# Editing an antibody against a Sphingomonadales DUF3617 family protein

The target is a DUF3617 family protein from Sphingomonadales, or possibly one domain of it: MLTALLILAASATGPSADPLAQARAGKVQCVMPNEATKTCMGLTSYKINADGSFETTTTLLIAPQPLITMTVKSPGTVKDGALCGPVNKADFEAALIEMDGKPANDAVVSAVRGQMAGALAPMDGKMGCGTEAPDGTVTVTLDGVAHPEMTQKTKWVNPGDGYKVGQ

The starting antibody Fv, numbered sequentially along each chain: VH: EVQLVESGGGLVRPGRSLRLSCTVSGFTLRFYDISWVRQAPGKGLEWISFIRMFLLIITKEYAASVKGRFTISRDDSKNIAYLQMNSLKTEDTAVYYCTRSNILLRVVGGRDTLDVWGQGTTVTVSS VL: DIQMTQSPSSLSASVGDRVTITCRTSQDVSKGLAWYQQKPGKAPKLLIFDATKLQTGVPSRFSGSGSGTVFTLTISSLQPEDFAAYYCQQNKYGRRTFGQGTRLEIK

Structure prediction before any mutation:
């Protein structure tokens, strides 16, 4: 699911041929939005390369109180209208872990990374792909195998719209 | 206030099925593990199962005594966890407690400890 | 599964006594051990977590010690409300087994 969040955050839009259209427009992707509070379980920004590949920076909600977040950078490519990227344990081992908006101390970092390593082990090295429906729902495959339990609602927002990672 | 309330206990015959529910209030289930612990009459505590949600990844574990017969699940949108108990045996007769833990509480005061418990629901498996 | 052995299985003591209960694990669980109190007809209550840390609201006469494979719960001056069953639990590994319990009775 964490990998699905990263890949879902990179997901294609509607019947348009360009799954990166919203990202090219400067939008970021809010995963599992709460409209009452303008909060997201994850927020993904995109850097699109000249060759059509991209890099994501995704901030994920780990815990709401105290606020603990993880920021992960991952590569991606467009394939068959889907946004795809590998699940790399190393990208999560390099992730920035923050508590209440400041770099977390070593004990918190170790705890989050320990849980992360356990959760990612069955997925490490697999290729995740996300396909976005017009309603913002993103479906996921891992190595071409469907994972309907990883389906998530997403919404493209402008950086100034006030959405932030939180509960 | 933080609460867990078990329901769905009762008298059933061996070989039948029963589904227990654990309804939580005063906290958001999504960020917690839920465990089931049972206690046979006059006996000690027996851990049965837990279900963890971490970054939308679900992890489940079962005691050997129930693996293959019991299934733990959760519906975080409804703040409910479940224990589906199939192929019940007389040795499954117990009070069943749901309880919670938060793995990250170790860095702020606790880890994988069962800090809040429900009152229990009684399951009797008898002919 | 990690085997969890408490000793003694039961004991009798008087109000004011110092009581020590031991929990031994078949594998090193580091500090991943908790202690619970259970009174008759009630749900268990967390006393000690991370082997040595007192849960909020638990009286200071309770203390925990140990790491690895041997752990101790101590009650420094027994009170009438402390007569109960006590359980250790390891939570380092996925199958979070309990000890068999220790019944503490009034003498």
């Amino acid at each position: 699911m964490l990998t699905a969040l990263l890949i879902l955050a990179a997901s294609a839009t509607g019947p348009s041929a360009d799954p990166l259209a919203q990202a090219r427009a400067g939008k970021v992707q809010c995963v599992m939005p709460n409209e009452a509070t303008k909060t997201c379980m994850g927020l993904t920004s995109y850097k699109i390369n000249a060759d059509g590949s991209f890099e994501t920076t995704t901030t994920l909600l780990i815990a709401p109180q105290p606020l603990i977040t993880m920021t992960v950078k991952s590569p991606g490519t467009v394939k068959d209208g889907a946004l795809c990227g590998p699940v790399n344990k190393a990208d999560f081992e390099a992730a920035l872990i923050e508590m209440d908006g400041k770099p977390a101390n070593d004990a918190v970092v170790s705890a989050v990374r320990g849980q992360m390593a356990g959760a990612l082990a069955p997925m490490d090295g697999k290729m995740g792909c996300g396909t976005e429906a017009p309603d913002g729902t993103v479906t996921v495959t891992l190595d071409g195998v469907a994972h309907p339990e990883m389906t998530q609602k997403t919404k493209w927002v402008n950086p100034g719209d006030g959405y932030k990672v939180g509960q | 206030e933080v609460q867990l309330v078990e329901s769905g206990g009762g008298l059933v015959r061996p070989g039948r099925s029963l589904r227990l529910s654990c309804t939580v209030s005063g906290f958001t289930l999504r960020f917690y593990d839920i465990s089931w612990v049972r206690q046979a009459p006059g006996k000690g505590l027996e851990w049965i199962s837990f279900i963890r949600m971490f970054l939308l990844i679900i992890t489940k574990e079962y005691a050997a005594s129930v693996k293959g017969r019991f299934t733990i699940s959760r519906d975080d949108s409804k703040n409910i966890a479940y224990l589906q108990m199939n192929s019940l045996k007389t040795e499954d007769t117990a009070v069943y407690y749901c309880t919670r833990s938060n793995i990250l509480l170790r860095v702020v005061g606790g880890r994988d400890t069962l800090d809040v418990w429900g009152q229990g629901t009684t399951v009797t498996v008898s002919s | 599964d990690i085997q969890m052995t408490q000793s003694p299985s039961s004991l009798s003591a008087s109000v004011g006594d110092r009581v020590t209960i031991t929990c031994r694990t078949s594998q090193d669980v580091s500090k991943g051990l908790a202690w619970y109190q259970q009174k008759p007809g009630k749900a268990p209550k967390l006393l000690i977590f991370d082997a040595t840390k007192l849960q909020t609201g638990v009286p200071s006469r309770f203390s925990g010690s140990g790491s690895g494979t041997v752990f101790t719960l101590t009650i420094s001056s027994l009170q009438p409300e402390d007569f109960a069953a006590y359980y250790c639990q390891q939570n380092k590994y996925g199958r979070r087994t309990f000890g068999q319990g220790t019944r503490l009775e009034i003498k």

Every structure and outcome here is a computed prediction, not a laboratory measurement.

## Step 1: heavy V107I and V108F

In CDR-H3, heavy Val107 rests on target Ala107 and Val108, while heavy Val108 grazes target Pro66 and Met99. What happens when both grow?

Prediction: Computed binding stays about level, so the starting antibody remains the working design. Heavy Ile107 meets target Ile68, Ala111 and Val112, and heavy Phe108 meets target Ile68 and Val108. Heavy Leu104 loses target Ala111, so the loop may largely be trading contacts.

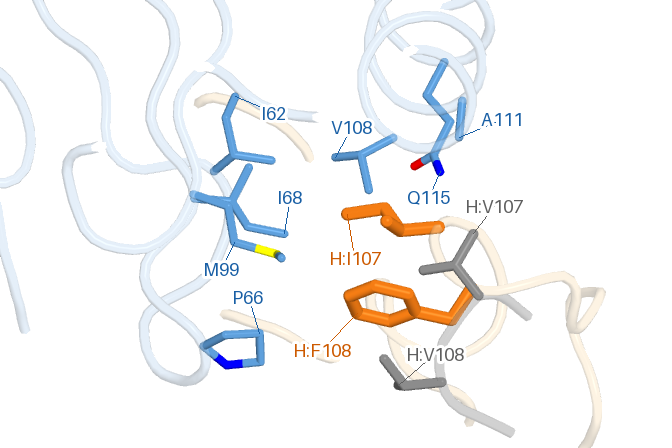
Heavy V107I and V108F near target Ile68 and Val108, with the old binder overlaid on the new pose (old side chains gray, new orange, target blue). Each close-up shows one of several predicted models, with close polar atoms joined by dashes; the description keeps to bonds found in a majority of the models.

## Step 2: heavy L55F and I57G

In CDR-H2, heavy Leu55 lies against target Ile62 and Met116 and shares a backbone hydrogen bond with target Leu2. Heavy Ile57 touches target Leu2 and Ala119. How does enlarging one and removing the other's side chain play out?

Prediction: Predicted binding is far weaker, and both edits are dropped. No reliable pose emerges. The ring might crowd the surface, or glycine might sacrifice needed hydrophobic contact.

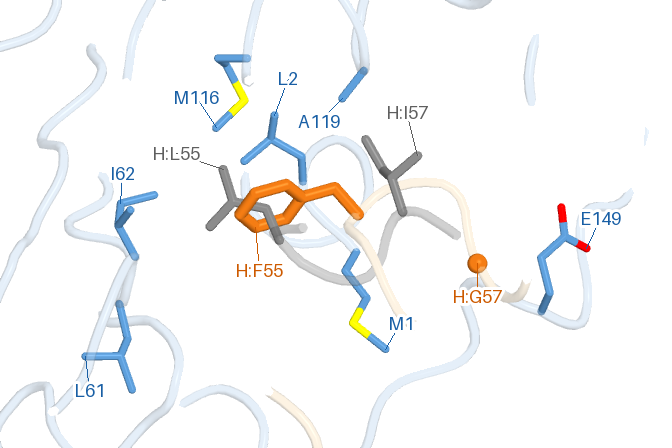
Heavy L55F and I57G near target Leu2, Ile62, Met116 and Ala119.

## Step 3: heavy L55G, I58L and V107I

Heavy Leu55 still sits by target Leu2, Ile62 and Met116, and heavy Val107 by target Ala107 and Val108. Heavy Ile58 has no lasting contact. What do these three edits do?

Prediction: Predicted affinity increases, and this becomes the working design. The pose shifts, with heavy Gly55 and Leu58 only brushing the target and heavy Ile107 settling on target Ile68 and Val112. Heavy Phe31, Phe54 and Ile57 gain target Met41, Val112 and Leu120, respectively. Glycine may let its neighbors sit closer, though its contribution is not isolated.

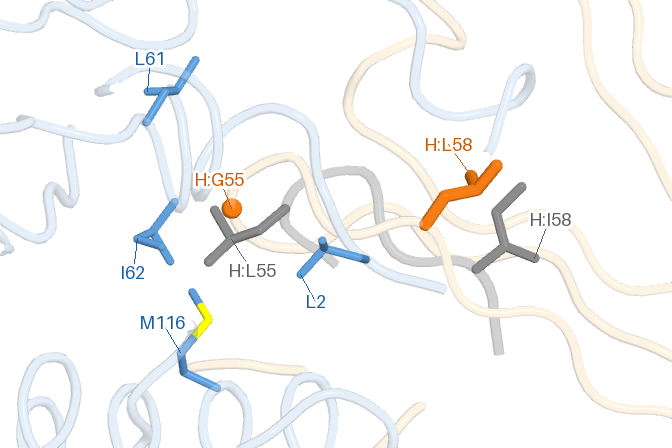
Heavy L55G and I58L near target Leu2, Leu61, Ile62 and Met116.

## Step 4: heavy T28N, L56M and G110N

Heavy Thr28, in CDR-H1, skims target Gln167. Heavy Leu56 covers target Val31, Met41 and Leu60, and heavy Gly110 has no regular partner. Does the modelled affinity move?

Prediction: The set is predicted to be neutral and is not kept. Heavy Met56 exchanges target Leu60 for Met32, plausibly an even trade between similar hydrophobic side chains. Neither asparagine adds a firm contact.

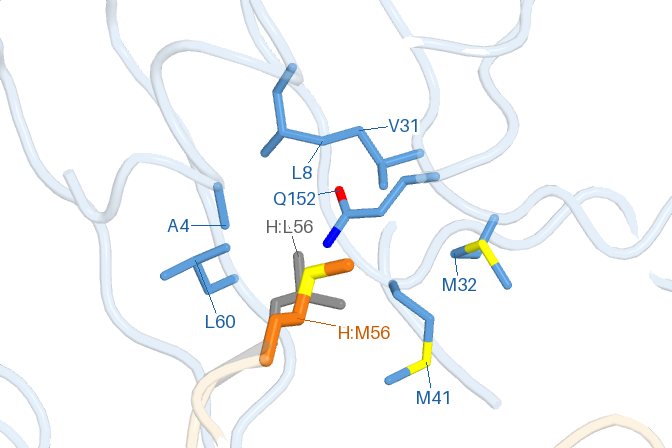
Heavy L56M near target Val31, Met32, Met41 and Leu60.

## Step 5: heavy T28D and L114M

Heavy Thr28 again starts at the fringe of target Gln167, while heavy Leu114 has no steady contact. What do aspartate and methionine bring?

Prediction: Computed binding goes up, and both edits join the working design. Heavy Asp28 hydrogen-bonds to target Gln167, while heavy Met114 finds no partner. A carboxylate is a good acceptor, so the new bond is the likelier explanation, although heavy Arg106 loses a backbone hydrogen bond to target Gln115.

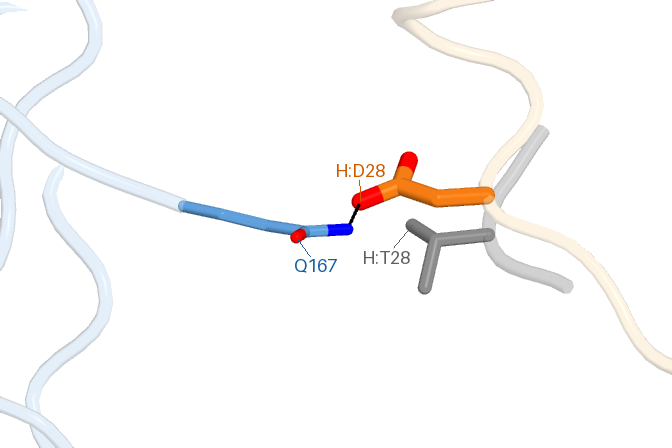
Heavy T28D beside target Gln167.

## Step 6: heavy D28F and I107A

Heavy Asp28 holds its bond to target Gln167, and heavy Ile107 now lightly touches a patch including target Ile68, Val108 and Val112. What follows from a ring at one site and a methyl at the other?

Prediction: Predicted affinity decreases sharply, so the working design stands. Heavy Phe28 leans on target Gln167 without the hydrogen bond, and heavy Ala107 just reaches target Ala107 and Ala111. Both the lost bond and the reduced hydrophobic coverage could matter.

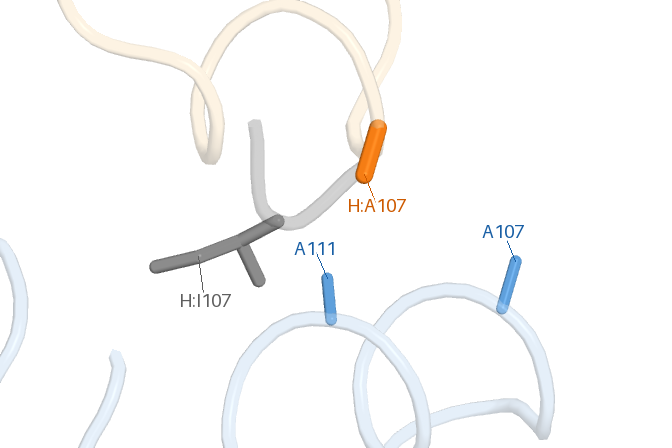
Heavy I107A near target Ala107 and Ala111, with the old binder overlaid on the new pose.

## Step 7: heavy F31L, F54V and L56Q

Heavy Phe31 contacts target Met41, Leu61, Pro64 and Gln167. Heavy Phe54 contacts target Ile62, Val112, Gln115 and Met116, and heavy Leu56 contacts target Thr3, Val31 and Met41. How do two smaller side chains and a polar one fare?

Prediction: The trio is predicted to be strongly deleterious and is discarded. The complex has no dependable pose. Removing so much nonpolar surface probably undermines the interface, but no single edit can be blamed.

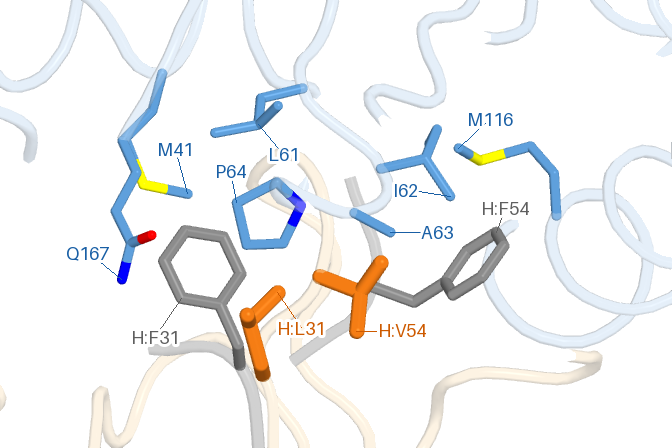
Heavy F31L and F54V, overlaid on the earlier design's pose, near target Leu61, Ile62, Pro64 and Met116.

## Step 8: heavy I57V and L58H

Heavy Ile57 spans target Met1, Met116, Ala119 and Leu120, while heavy Leu58 brushes target Met1 and Glu149. Which way does this pair move the prediction?

Prediction: Predicted binding is weaker, and neither edit stays. Heavy His58 gains a backbone hydrogen bond with target Met1, but heavy Val57 touches only target Leu2 and Ala119. Losing Met116 and Leu120 on the target helix may outweigh the new bond.

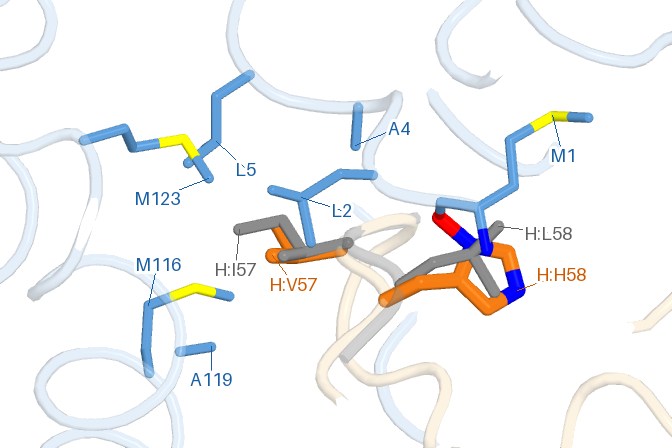
Heavy I57V and L58H near target Met1, Leu2, Met116 and Ala119.

## Step 9: heavy D28Y, R30Q and L58F

Heavy Asp28 bonds to target Gln167, heavy Arg30 rests on target Met41, and heavy Leu58 grazes target Met1 and Glu149. What comes of two aromatics and a glutamine?

Prediction: Computed binding goes down, leaving the working design as it was. Heavy Gln30 keeps target Met41, and heavy Phe58 hardly engages. Heavy Tyr28 touches target Gln167 without bonding to it, which again suggests that the hydrogen bond is worth more than a ring.

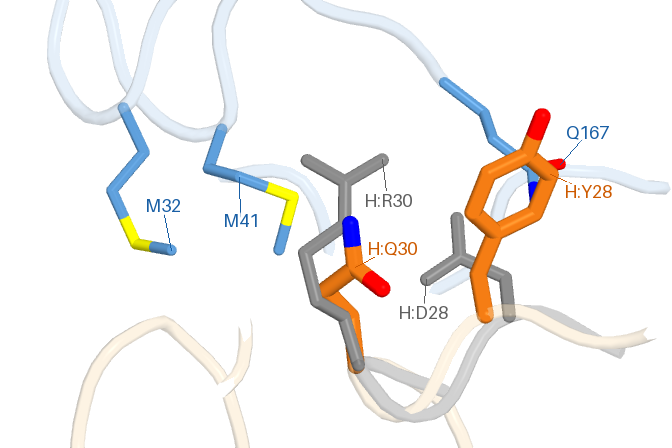
Heavy R30Q and D28Y near target Met32, Met41 and Gln167.

## Step 10: heavy R111N and T113G

Heavy Arg111 and Thr113 lie in CDR-H3, neither in steady contact with the target. What does replacing them do?

Prediction: Predicted binding is stronger, and both edits are carried forward. The new residues have no steady partners either, so contacts do not explain the gain. Loop shape or charge may be involved.

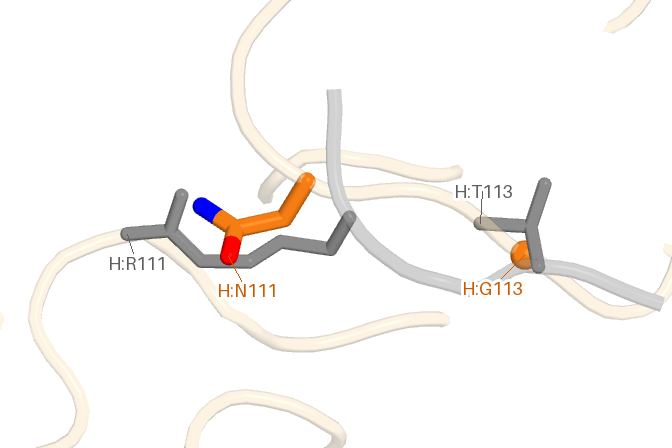
Heavy R111N and T113G, with no target residue close enough to draw.

## Step 11: heavy N102D, V108F and G109Y

Heavy Val108 makes glancing contact with target Ile68 and Val108, while heavy Asn102 and Gly109 have no settled partners. How does CDR-H3 respond to this combination?

Prediction: The edits are predicted to be beneficial, and all enter the working design. Heavy Phe108 lies against target Pro66, Met99 and Val108, a nonpolar patch suited to a ring. Heavy Phe31 gains target Ile62 and Ala63, though heavy Asp102 and Tyr109 make no steady contact. V108F was also part of the neutral step 1, so any benefit from it probably depends on its surroundings.

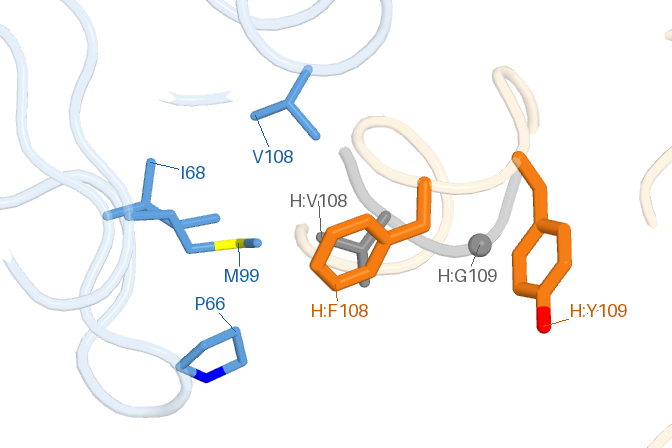
Heavy V108F and G109Y near target Pro66, Ile68, Met99 and Val108.

## Step 12: heavy F54L and light R96H

Heavy Phe54 sits against target Ile62, Val112, Gln115 and Met116. Light Arg96, in CDR-L3, has no lasting contact. What is the effect of leucine and histidine here?

Prediction: Predicted affinity is essentially unchanged, and the pair is set aside. Heavy Leu54 keeps all those partners except target Val112, and light His96 gains none. Hydrophobic bulk seems to matter more than aromaticity at heavy position 54.

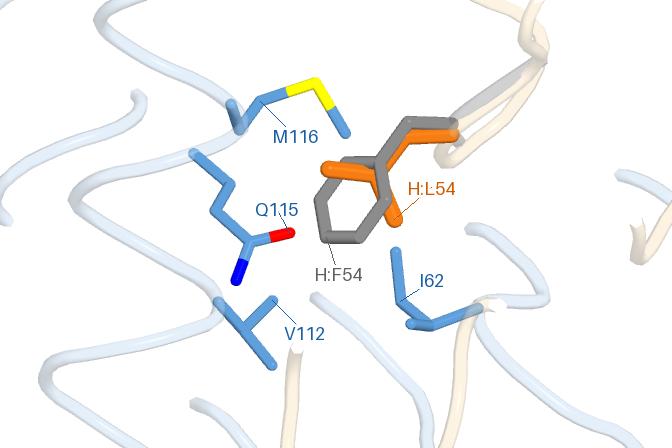
Heavy F54L near target Ile62, Val112, Gln115 and Met116.

## Step 13: heavy L56P, L58V and I107K

Heavy Leu56 nestles against target Val31, Met32, Met41 and Leu60, and heavy Ile107 against target Ile68, Val108 and Val112. Heavy Leu58 now has no steady partner. Where does this set lead?

Prediction: Computed binding goes down steeply, and the edits are rejected. The pose shifts, heavy Pro56 touches only target Leu2 and Leu60, and heavy Lys107 and Val58 have no stable contact. Heavy Arg106 also loses a hydrogen bond to target Gln115. Proline may distort CDR-H2, and a charged lysine likely suits the hydrophobic patch poorly.

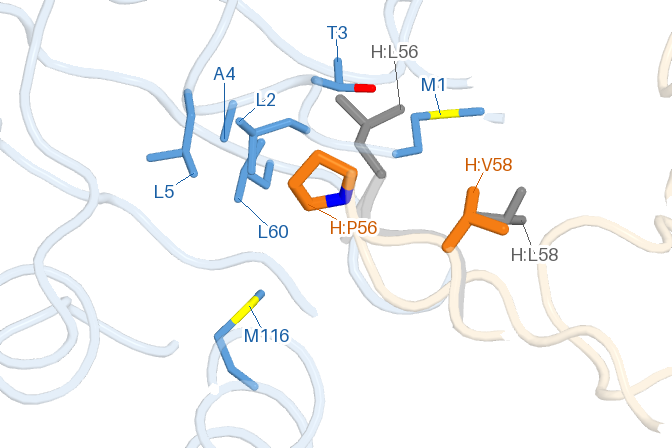
Heavy L56P and L58V near target Met1, Leu2 and Leu60.

## Step 14: heavy M53V and light K53R

Heavy Met53 skims target Met41, and light Lys53, in CDR-L2, has no regular contact. What happens with valine and arginine?

Prediction: Predicted binding is about the same, and neither edit is adopted. Neither new residue holds a contact with the target, consistent with both positions being peripheral.

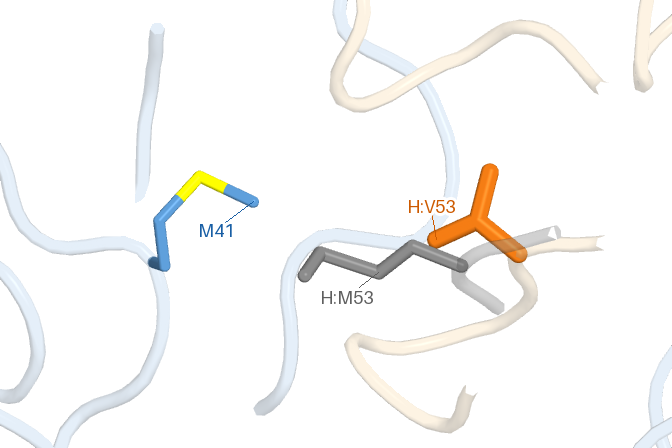
Heavy M53V near target Met41.

## The resulting design

The best design overall comes from step 11. It carries heavy T28D, L55G, I58L, N102D, V107I, V108F, G109Y, R111N, T113G and L114M. Its modelled interface is confident, and its predicted binding is far stronger than at the start.

Its sequence is: VH: EVQLVESGGGLVRPGRSLRLSCTVSGFDLRFYDISWVRQAPGKGLEWISFIRMFGLILTKEYAASVKGRFTISRDDSKNIAYLQMNSLKTEDTAVYYCTRSDILLRIFYGNDGMDVWGQGTTVTVSS VL: DIQMTQSPSSLSASVGDRVTITCRTSQDVSKGLAWYQQKPGKAPKLLIFDATKLQTGVPSRFSGSGSGTVFTLTISSLQPEDFAAYYCQQNKYGRRTFGQGTRLEIK

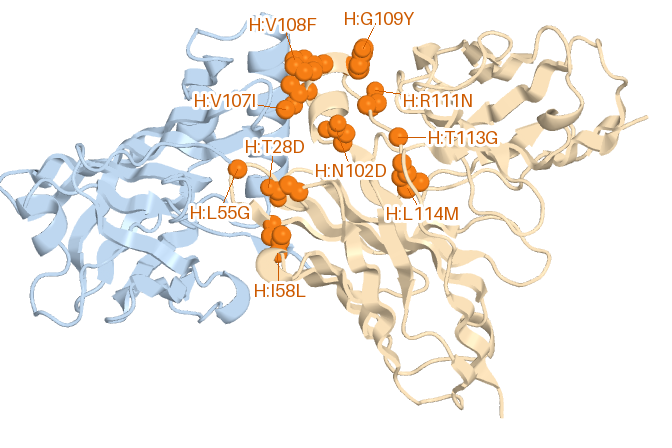
The final complex, with the target pale blue, the binder pale orange and side chains that differ from the start as orange spheres.

## What this target wants

The predictions favor a mostly hydrophobic interface carried by the heavy chain. Heavy Phe31 covers target Met41 and Leu61 through Pro64. Heavy position 54 suits phenylalanine or leucine against target Ile62 and Met116, and heavy position 56 suits leucine or methionine by target Val31 and Met41. Heavy Ile57 reaches target Met116, Ala119 and Leu120, with glycine favored nearby at heavy position 55.

In CDR-H3, heavy Leu104, Ile107 and Phe108 supply sizeable nonpolar side chains for target Ala63, Pro66, Ile68, Met99, Val108 and Val112. The favored hydrogen bonds join heavy Asp28 to target Gln167 and heavy Arg106 to target Gln115.

The predictions argue against aromatics at heavy position 28, shrinking heavy Ile57, glutamine or proline at heavy position 56, alanine or lysine at heavy position 107, and trimming both heavy Phe31 and Phe54. Each was tried alongside other edits, so these cautions are inferences from combinations.